# Mutations in a nanobody against a GSKIP domain-containing protein

A leucine on the face of an acidic helix marks the centre of the site on the target, a GSKIP domain-containing protein from Aculeata. All structures here, and all judgments of whether a mutation helps, harms or preserves binding, are computed rather than measured.

Target sequence: MIMKEEANNEKPNEQQWVLEAQAIIDDVKQHVTDIKVSNKLRNSNQSFHLNLTTLEGSRFCIEVSSAGFTIVGNEHDDATSKRENERFETPYSLLNFVSLQYKDSFGSSLVHRLEQLNDSSKFN

Starting nanobody: QVQLVETGGGLVQAGGSLRLSCAASGSTFSSYVPGWFRQAPGKEREFVATISRRGNDTYYADSVKGRFTISRDNGKNMVYLQMHSLKPEDTAIYYCAAYRRLGGGISDSTLYWGQGTQVTVSS

The two are predicted to dock like this:
Amino acid sequence: MIMKEEANNEKPNEQQWVLEAQAIIDDVKQHVTDIKVSNKLRNSNQSFHLNLTTLEGSRFCIEVSSAGFTIVGNEHDDATSKRENERFETPYSLLNFVSLQYKDSFGSSLVHRLEQLNDSSKFN
Amino acid sequence: QVQLVETGGGLVQAGGSLRLSCAASGSTFSSYVPGWFRQAPGKEREFVATISRRGNDTYYADSVKGRFTISRDNGKNMVYLQMHSLKPEDTAIYYCAAYRRLGGGISDSTLYWGQGTQVTVSS
Repeated sequence: MIMKEEANNEKPNEQQWVLEAQAIIDDVKQHVTDIKVSNKLRNSNQSFHLNLTTLEGSRFCIEVSSAGFTIVGNEHDDATSKRENERFETPYSLLNFVSLQYKDSFGSSLVHRLEQLNDSSKFN
Repeated sequence: QVQLVETGGGLVQAGGSLRLSCAASGSTFSSYVPGWFRQAPGKEREFVATISRRGNDTYYADSVKGRFTISRDNGKNMVYLQMHSLKPEDTAIYYCAAYRRLGGGISDSTLYWGQGTQVTVSS
């Protein structure tokens, strides 16, 4: 089970992974061309798959499990190329590995947020 | 801590419509990914719909696509499930859920459930 089971949920549901997938997508979608759940691969609370298209247009299939984020294919819906040395603890480290334009997008967003924090007196 | 309360369930004829509401209290609900799940008698609870934190992306189970619409109002801490063209197989207890990652890693997250609301679709 890759989601933490807490408060008022004593019997986890076999499809809770969908909420986790949506949360991951929310976290990174502004830095990629597309990221979505794979509807063609088997998904469960133990592991599920995301189809990634980077800003460069490169395509990957990502397995999400308790072991982390693993590149399992160099095409959407492809889990035939699992490479254990391409396993990452976060989606951000995976994107840093595969996407130079992600690094540029993230850096630009960070600078913008830091400039907004310099104006933080407007929020006091 | 988030508390979730579903309303809007009831008895409706096949082909009819219902709107379910989920009121959230407690923490800042806008940081949660909410969802609807349902459980029919004798079956496992199954996913129905989810919506992004900002409300701009949705995802549906195949069995409800085109008939159900999830939406949210972060100002009111509400999530809705609009159901149209209801079928007897939609009969179930409908549960609201809210999920949040606490960090960037896999193992640090929180999931809350409501008590459920009964939907019964008669033929």

Numbering is sequential along each chain, not by an antibody scheme. Residues belong to the nanobody unless identified as the target's.

Initially, Val33 (CDR1), Phe37 (framework) and Tyr99 (CDR3) surround that leucine, target Leu19. Arg53 and Arg101 pair with the helix's acidic side chains, while Asn56 and Asp57 meet target Lys29. Each mutant is built from and compared with the best design so far, called the parent sequence.

## Tyr59→Asp, Ser107→Lys, Asp108→Glu

With Tyr59→Asp in CDR2 and Ser107→Lys and Asp108→Glu in CDR3, the mutant ranks far worse than the starting nanobody. Tyr59 lies against target Val18 and hydrogen-bonds to target Asn39, whereas Asp59 forms a salt bridge with target Arg113 in a different pose. Neither new CDR3 residue holds a steady contact, so trading the aromatic ring for a charge is a plausible cause.

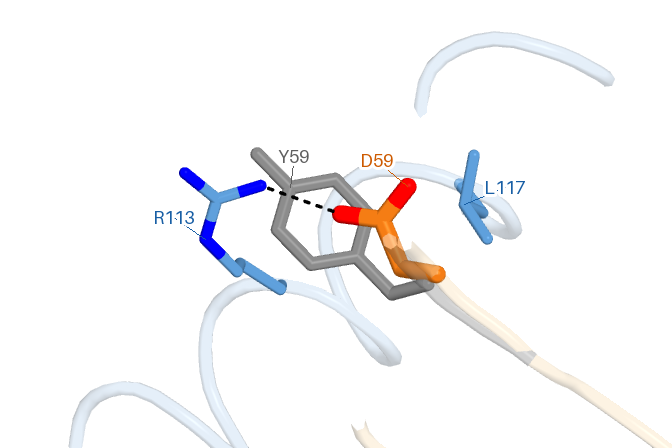
Tyr59→Asp near target Arg113 and Leu117, with the old binder laid onto the new pose (old side chain gray, new orange, target residues blue). In every panel, a dashed line is a polar contact in that particular model; the discussion ignores those that don't recur across predictions.

## Val33→Tyr, Tyr99→Met, Ser107→Trp

Together, Val33→Tyr, Tyr99→Met and Ser107→Trp are predicted to impair binding severely. Tyr33 gains a hydrogen bond to target Asp27 but gives up valine's packing against target Leu19 and Gln22. Met99 loses tyrosine's reach to target Met3 and Ala23, and Trp107 finds no lasting partner. The nanobody shifts and Arg53 releases target Asp26, suggesting a poorer fit along the helix.

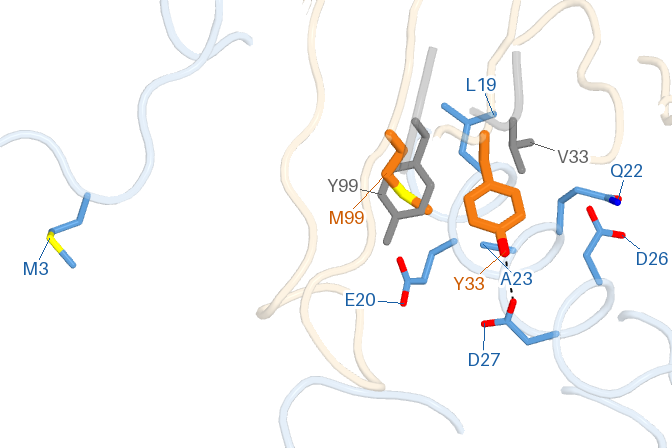
Tyr99→Met and Val33→Tyr with target Leu19, Glu20, Ala23 and Asp27.

## Tyr99→Ser, Arg101→Tyr

The CDR3 mutant carrying Tyr99→Ser and Arg101→Tyr comes out far behind in the prediction. In a shifted pose, Ser99 hydrogen-bonds to target Glu20 but packs only against target Leu19. Tyr101 still covers target Ala23 and Ile24, yet cannot replace arginine's salt bridges to target Glu20 and Asp27. Lost bulk and lost charge may both contribute.

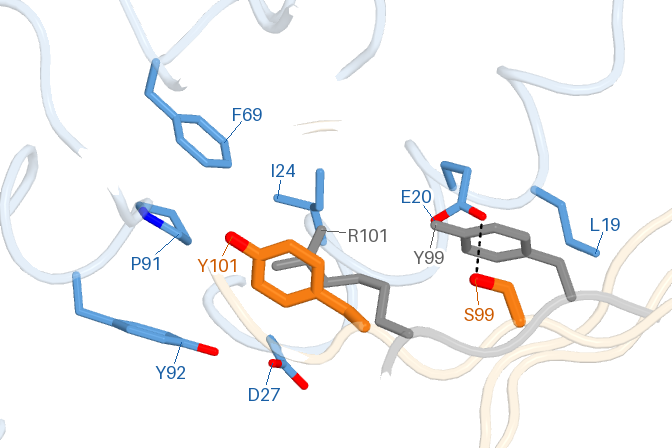
Arg101→Tyr and Tyr99→Ser with target Leu19, Glu20, Ile24 and Asp27.

## Asn56→Asp, Gly105→Arg

Combining Asn56→Asp in CDR2 with Gly105→Arg in CDR3 is predicted to improve binding. Asp56 turns a hydrogen bond with target Lys29 into a salt bridge, and Arg105 forms another with target Glu89, which glycine only grazes. Either charge pair could explain the gain, which comes although Arg101 loses its bridge to target Glu20. This mutant becomes the parent sequence.

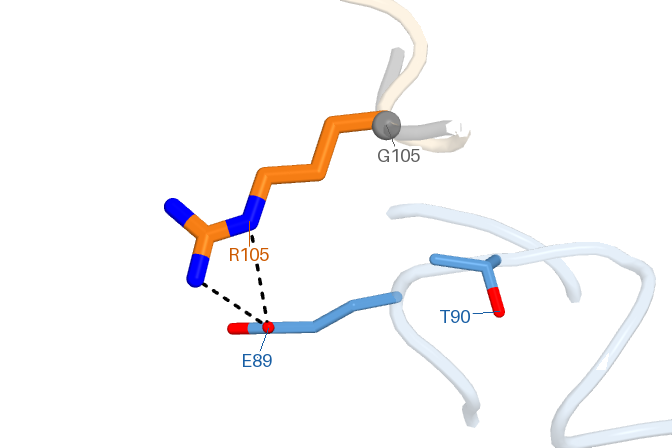
Gly105→Arg beside target Glu89 and Thr90.

## Ile51→Ser, Ser52→Arg, Tyr99→Asn

A much weaker binder is expected from Ile51→Ser, Ser52→Arg and Tyr99→Asn. The mutant cannot be placed reliably, so its contacts are unknown. In the parent sequence, the two CDR2 residues only skim the target, while Tyr99 covers the central helix. Losing that ring may matter, as may crowding by Arg52.

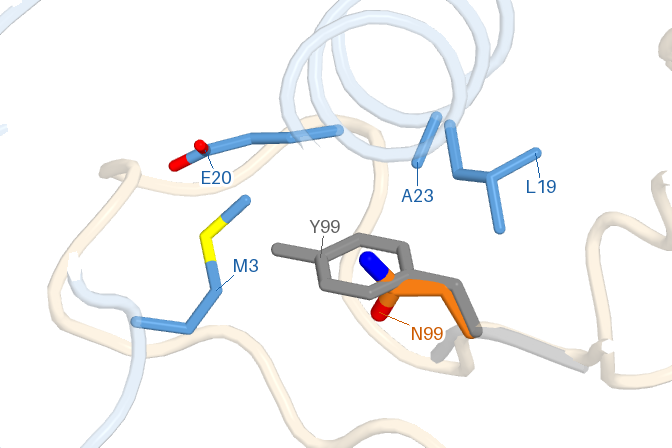
Tyr99→Asn, laid onto the earlier design's pose, with target Met3, Leu19, Glu20 and Ala23.

## Tyr99→Phe, Ser109→Ala, Leu111→Gly

The CDR3 combination of Tyr99→Phe, Ser109→Ala and Leu111→Gly ranks far worse. Phe99 keeps tyrosine's packing partners, and position 109 remains peripheral. Gly111 loses leucine's contact with target Gln16, and Val33 separates from target Leu19. A looser loop around the glycine is one explanation, though a role for the tyrosine hydroxyl cannot be excluded.

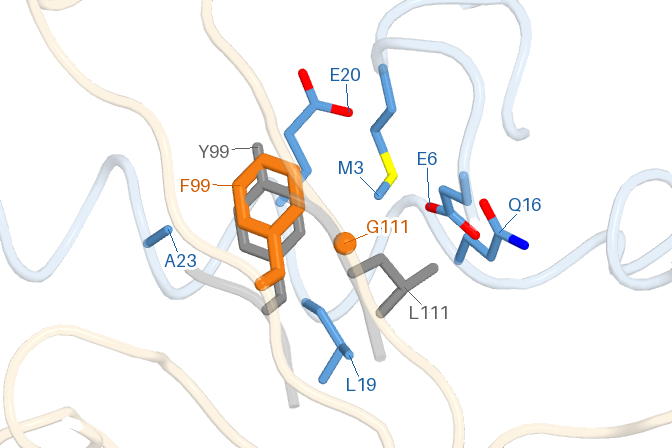
Tyr99→Phe and Leu111→Gly with target Met3, Gln16, Leu19 and Glu20.

## Gly104→Ser, Arg105→Leu

With Gly104→Ser and Arg105→Leu in CDR3, the mutant comes out about level in the prediction. Position 104 touches the target lightly before and after, and Leu105 abandons the salt bridge to target Glu89. The pose shifts, and a new backbone hydrogen bond between framework Arg45 and target Asn13 may compensate. The parent sequence is kept.

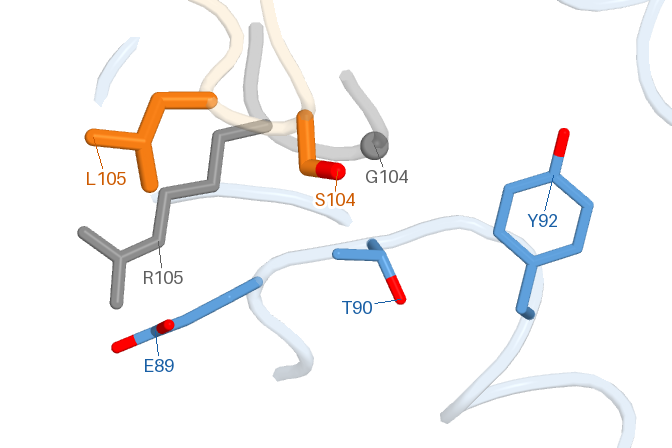
Gly104→Ser and Arg105→Leu near target Glu89, Thr90 and Tyr92.

## Val33→His, Arg101→Pro, Ser109→Leu

Introducing Val33→His, Arg101→Pro and Ser109→Leu is predicted to impair binding greatly, and no dependable pose emerges. Ser109 is marginal in the parent sequence, but Val33 and Arg101 both rest on the helix. Proline cannot form the salt bridge to target Asp27 and may distort CDR3, while histidine may fit valine's niche poorly.

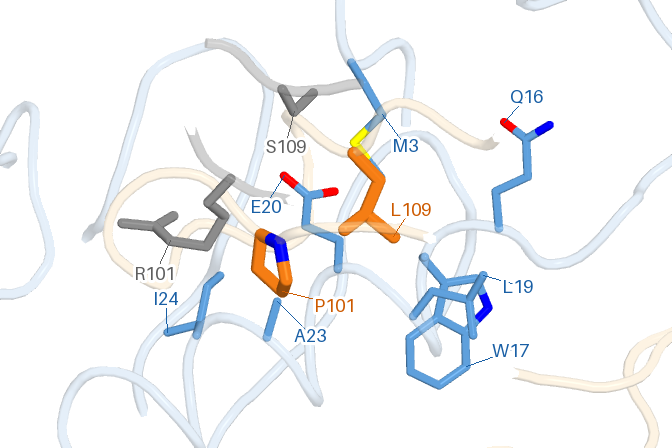
Arg101→Pro and Ser109→Leu, laid onto the earlier design's pose, with target Met3, Gln16, Glu20 and Ile24.

## Thr50→Val, Tyr59→Val, Gly104→Ser

The mutant with Thr50→Val, Tyr59→Val and Gly104→Ser falls far behind in the prediction, and its placement is uncertain. In the parent sequence's CDR2, Thr50 meets target Gln22 and Tyr59 meets target Val18. Because Ser104 is tolerated alongside Leu105, the two valines are the likelier cause.

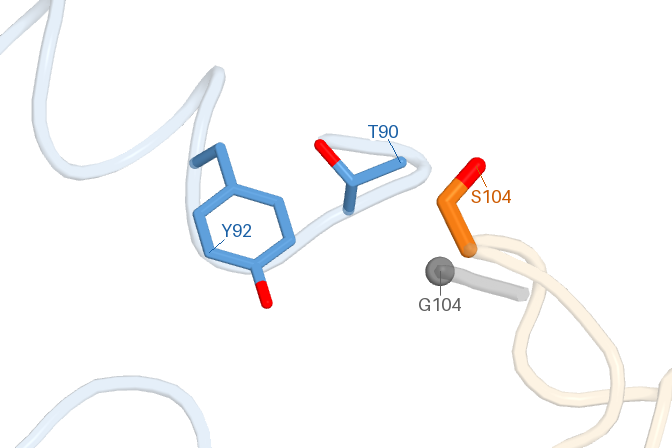
Gly104→Ser beside target Thr90 and Tyr92.

## Ser52→Ala, Asp56→Asn

Pairing Ser52→Ala with the reversion Asp56→Asn gives a mutant that ranks worse. Position 52 stays in light contact, while the salt bridge from position 56 to target Lys29 returns to a hydrogen bond. This supports a preference for negative charge there, although the missing serine hydroxyl could also contribute.

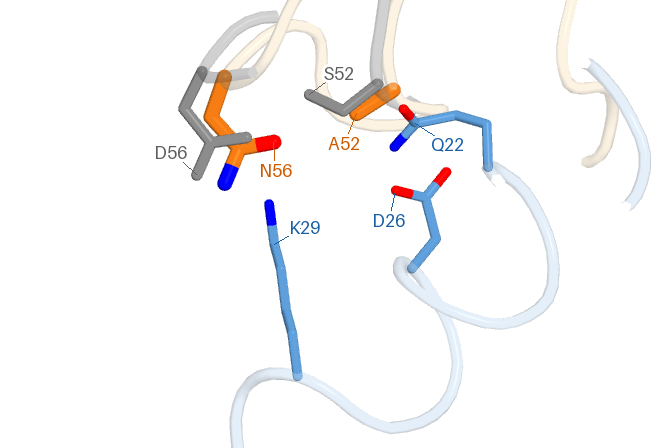
Ser52→Ala and Asp56→Asn with target Gln22, Asp26 and Lys29.

## Tyr59→Ile, Leu102→Val, Ser109→Ala

Tyr59→Ile, Leu102→Val and Ser109→Ala are expected to make a weaker binder. Ile59 retains target Val18 and adds target Gln22, and the two CDR3 positions make little contact either way. The cost may be indirect: Arg101 lifts off target Ala23 and Ile24, while like charges approach, Arg54 near target Lys29 and Asp56 near target Asp26.

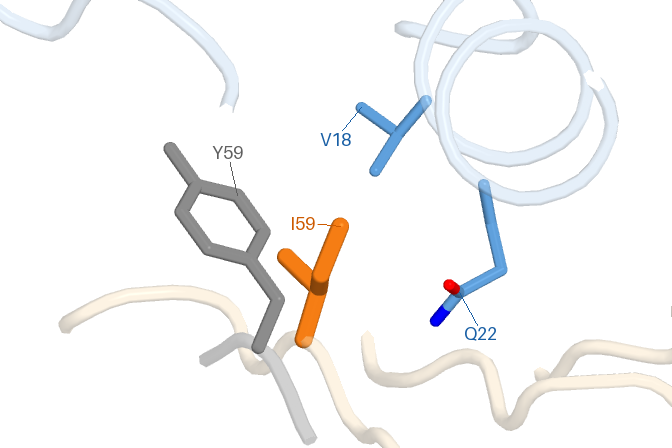
Tyr59→Ile beside target Val18 and Gln22.

## Arg101→Met, Gly104→Glu, Ile106→Leu

Carrying Arg101→Met, Gly104→Glu and Ile106→Leu in CDR3, the mutant ranks far worse and has no trustworthy pose. Methionine lacks the charge that pairs Arg101 with target Asp27, and Glu104 could be repelled by target Glu89. Leucine may also disturb the fit of Ile106 against target Val64 and Phe69.

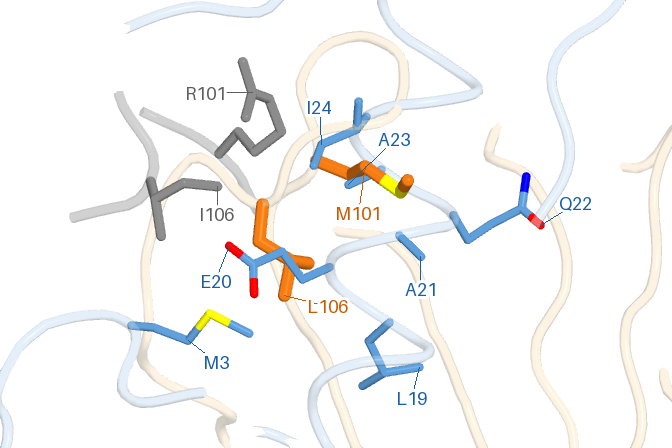
Arg101→Met and Ile106→Leu, laid onto the earlier design's pose, with target Leu19, Glu20, Ala23 and Ile24.

## Asp57→Ser, Ser107→Asn

Asp57→Ser and Ser107→Asn leave predicted binding about unchanged. Ser57 gives up a salt bridge to target Lys29, perhaps cheaply because its CDR2 neighbour Asp56 still supplies one. Position 107 trades a glancing contact with target Lys4 for similar ones with target Glu20 and Ser66. Neither mutation is carried forward.

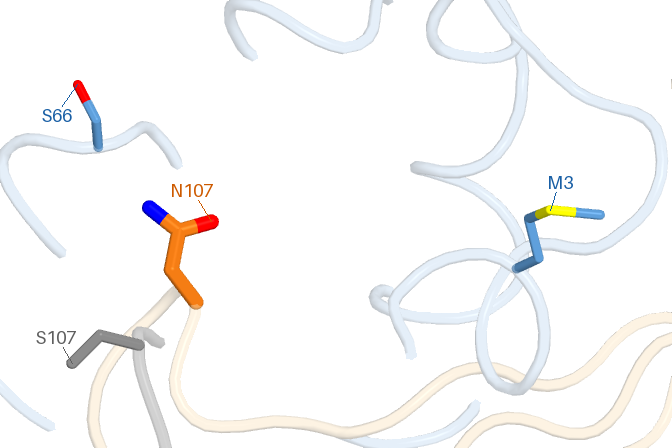
Ser107→Asn with target Met3 and Ser66.

## Ile51→Leu, Ser52→Thr, Arg105→Gln

The prediction puts the mutant with Ile51→Leu, Ser52→Thr and Arg105→Gln far behind. Leu51 stays marginal and Gln105 loses target Glu89, while Thr52 presses against target Gln22 and Asp26, which serine only brushes. The added methyl group may drive the accompanying shift in pose, which brings Asp56 near the like charge of target Asp26.

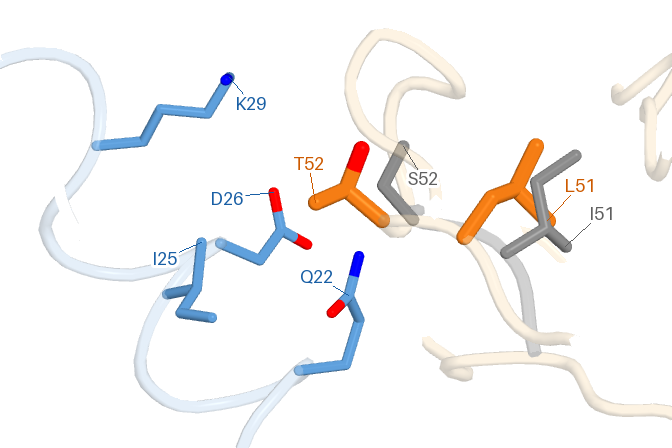
Ser52→Thr and Ile51→Leu with target Gln22, Ile25, Asp26 and Lys29.

## Arg54→Ile, Ile106→Val, Ser109→Phe

A stronger binder is expected from Arg54→Ile in CDR2 with Ile106→Val and Ser109→Phe in CDR3. Val106 keeps target Phe69 and adds target Ser65 while shedding isoleucine's other contacts. Position 54 stays without a steady partner, and Phe109 only grazes the target. These contacts do not clearly explain the gain, but new backbone hydrogen bonds, from Arg45 to target Asn13 and from Arg53 to target Asp26, may help. All three mutations enter the parent sequence.

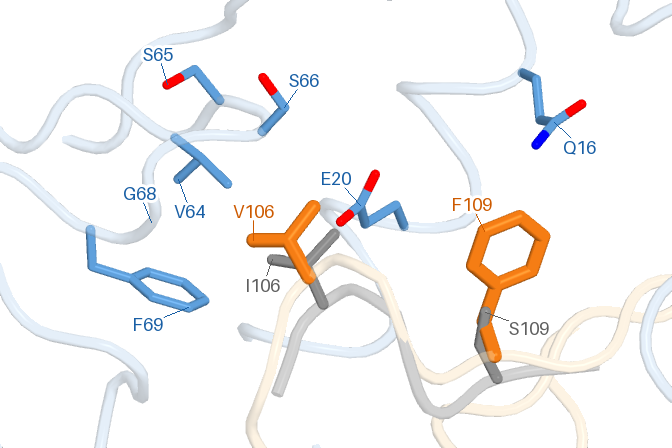
Ile106→Val and Ser109→Phe with target Gln16, Val64, Ser65 and Phe69.

## Thr50→Glu, Arg105→Leu

The pair Thr50→Glu and Arg105→Leu ranks far worse. Thr50 sits near target Val18 and Leu19, whereas Glu50 hydrogen-bonds to target Thr90 and Ser93 in a shifted pose. Leu105 loses target Glu89, but its tolerance in an earlier mutant points to Glu50, whose charge probably suits the hydrophobic patch poorly.

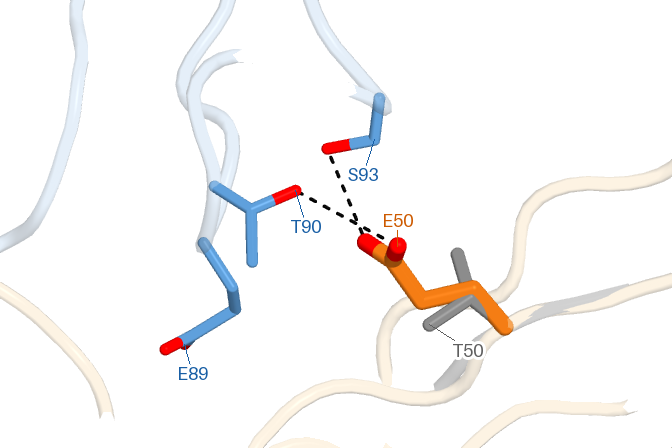
Thr50→Glu near target Glu89, Thr90 and Ser93, with the old binder laid onto the new pose.

## Thr50→Trp, Val106→Tyr

Thr50→Trp and Val106→Tyr are predicted to impair binding sharply, leaving no reliable model of the complex. Both put large rings in place of compact side chains, near target Leu19 and target Phe69 respectively. Crowding at either position is plausible.

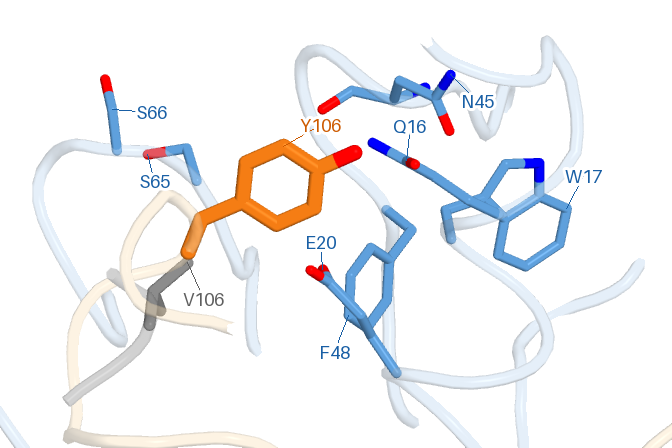
Val106→Tyr with target Trp17, Glu20, Phe48 and Ser65.

## The final design and what the predictions favor

The best design carries Arg54→Ile, Asn56→Asp, Gly105→Arg, Ile106→Val and Ser109→Phe. It ranks better than the starting nanobody, and its interface is predicted with confidence.

Final sequence: QVQLVETGGGLVQAGGSLRLSCAASGSTFSSYVPGWFRQAPGKEREFVATISRIGDDTYYADSVKGRFTISRDNGKNMVYLQMHSLKPEDTAIYYCAAYRRLGGRVSDFTLYWGQGTQVTVSS

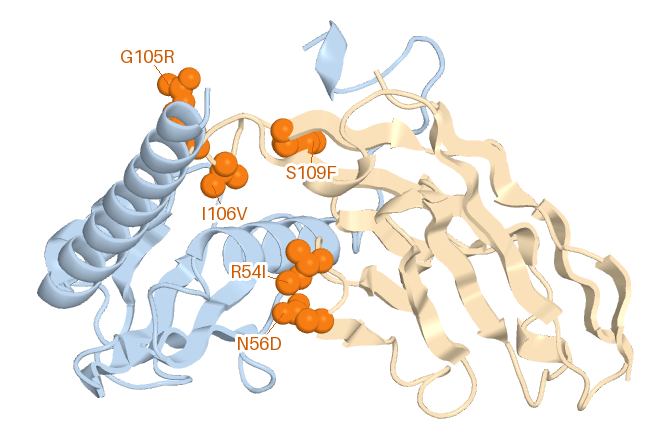
The final complex, with the target pale blue, the binder pale orange and side chains that differ from the start as orange spheres.

The predictions favor hydrophobic cover for the target's helix, flanked by complementary charges. Because every mutant combines mutations, preferences at single positions remain inferences. Compact Val33 and aromatic Tyr99 cover target Leu19 and Ala23, Tyr59 covers target Val18, and Leu111 meets target Gln16. Framework Phe37 and Phe47 extend this surface but are never varied.

Around that core, the models favor Arg53 and Arg101 by target Asp26 and Asp27, an acidic residue at position 56 for target Lys29, and valine or isoleucine at 106 for target Phe69. Arg105 and Asp57 appear more replaceable, and Arg105 ends up touching target Glu89 without a salt bridge.

The predictions argue against replacing Val33, Tyr59, Tyr99 or Arg101, reducing Leu111 to glycine, placing negative charge at position 50, or adding bulk at positions 50, 52 or 106.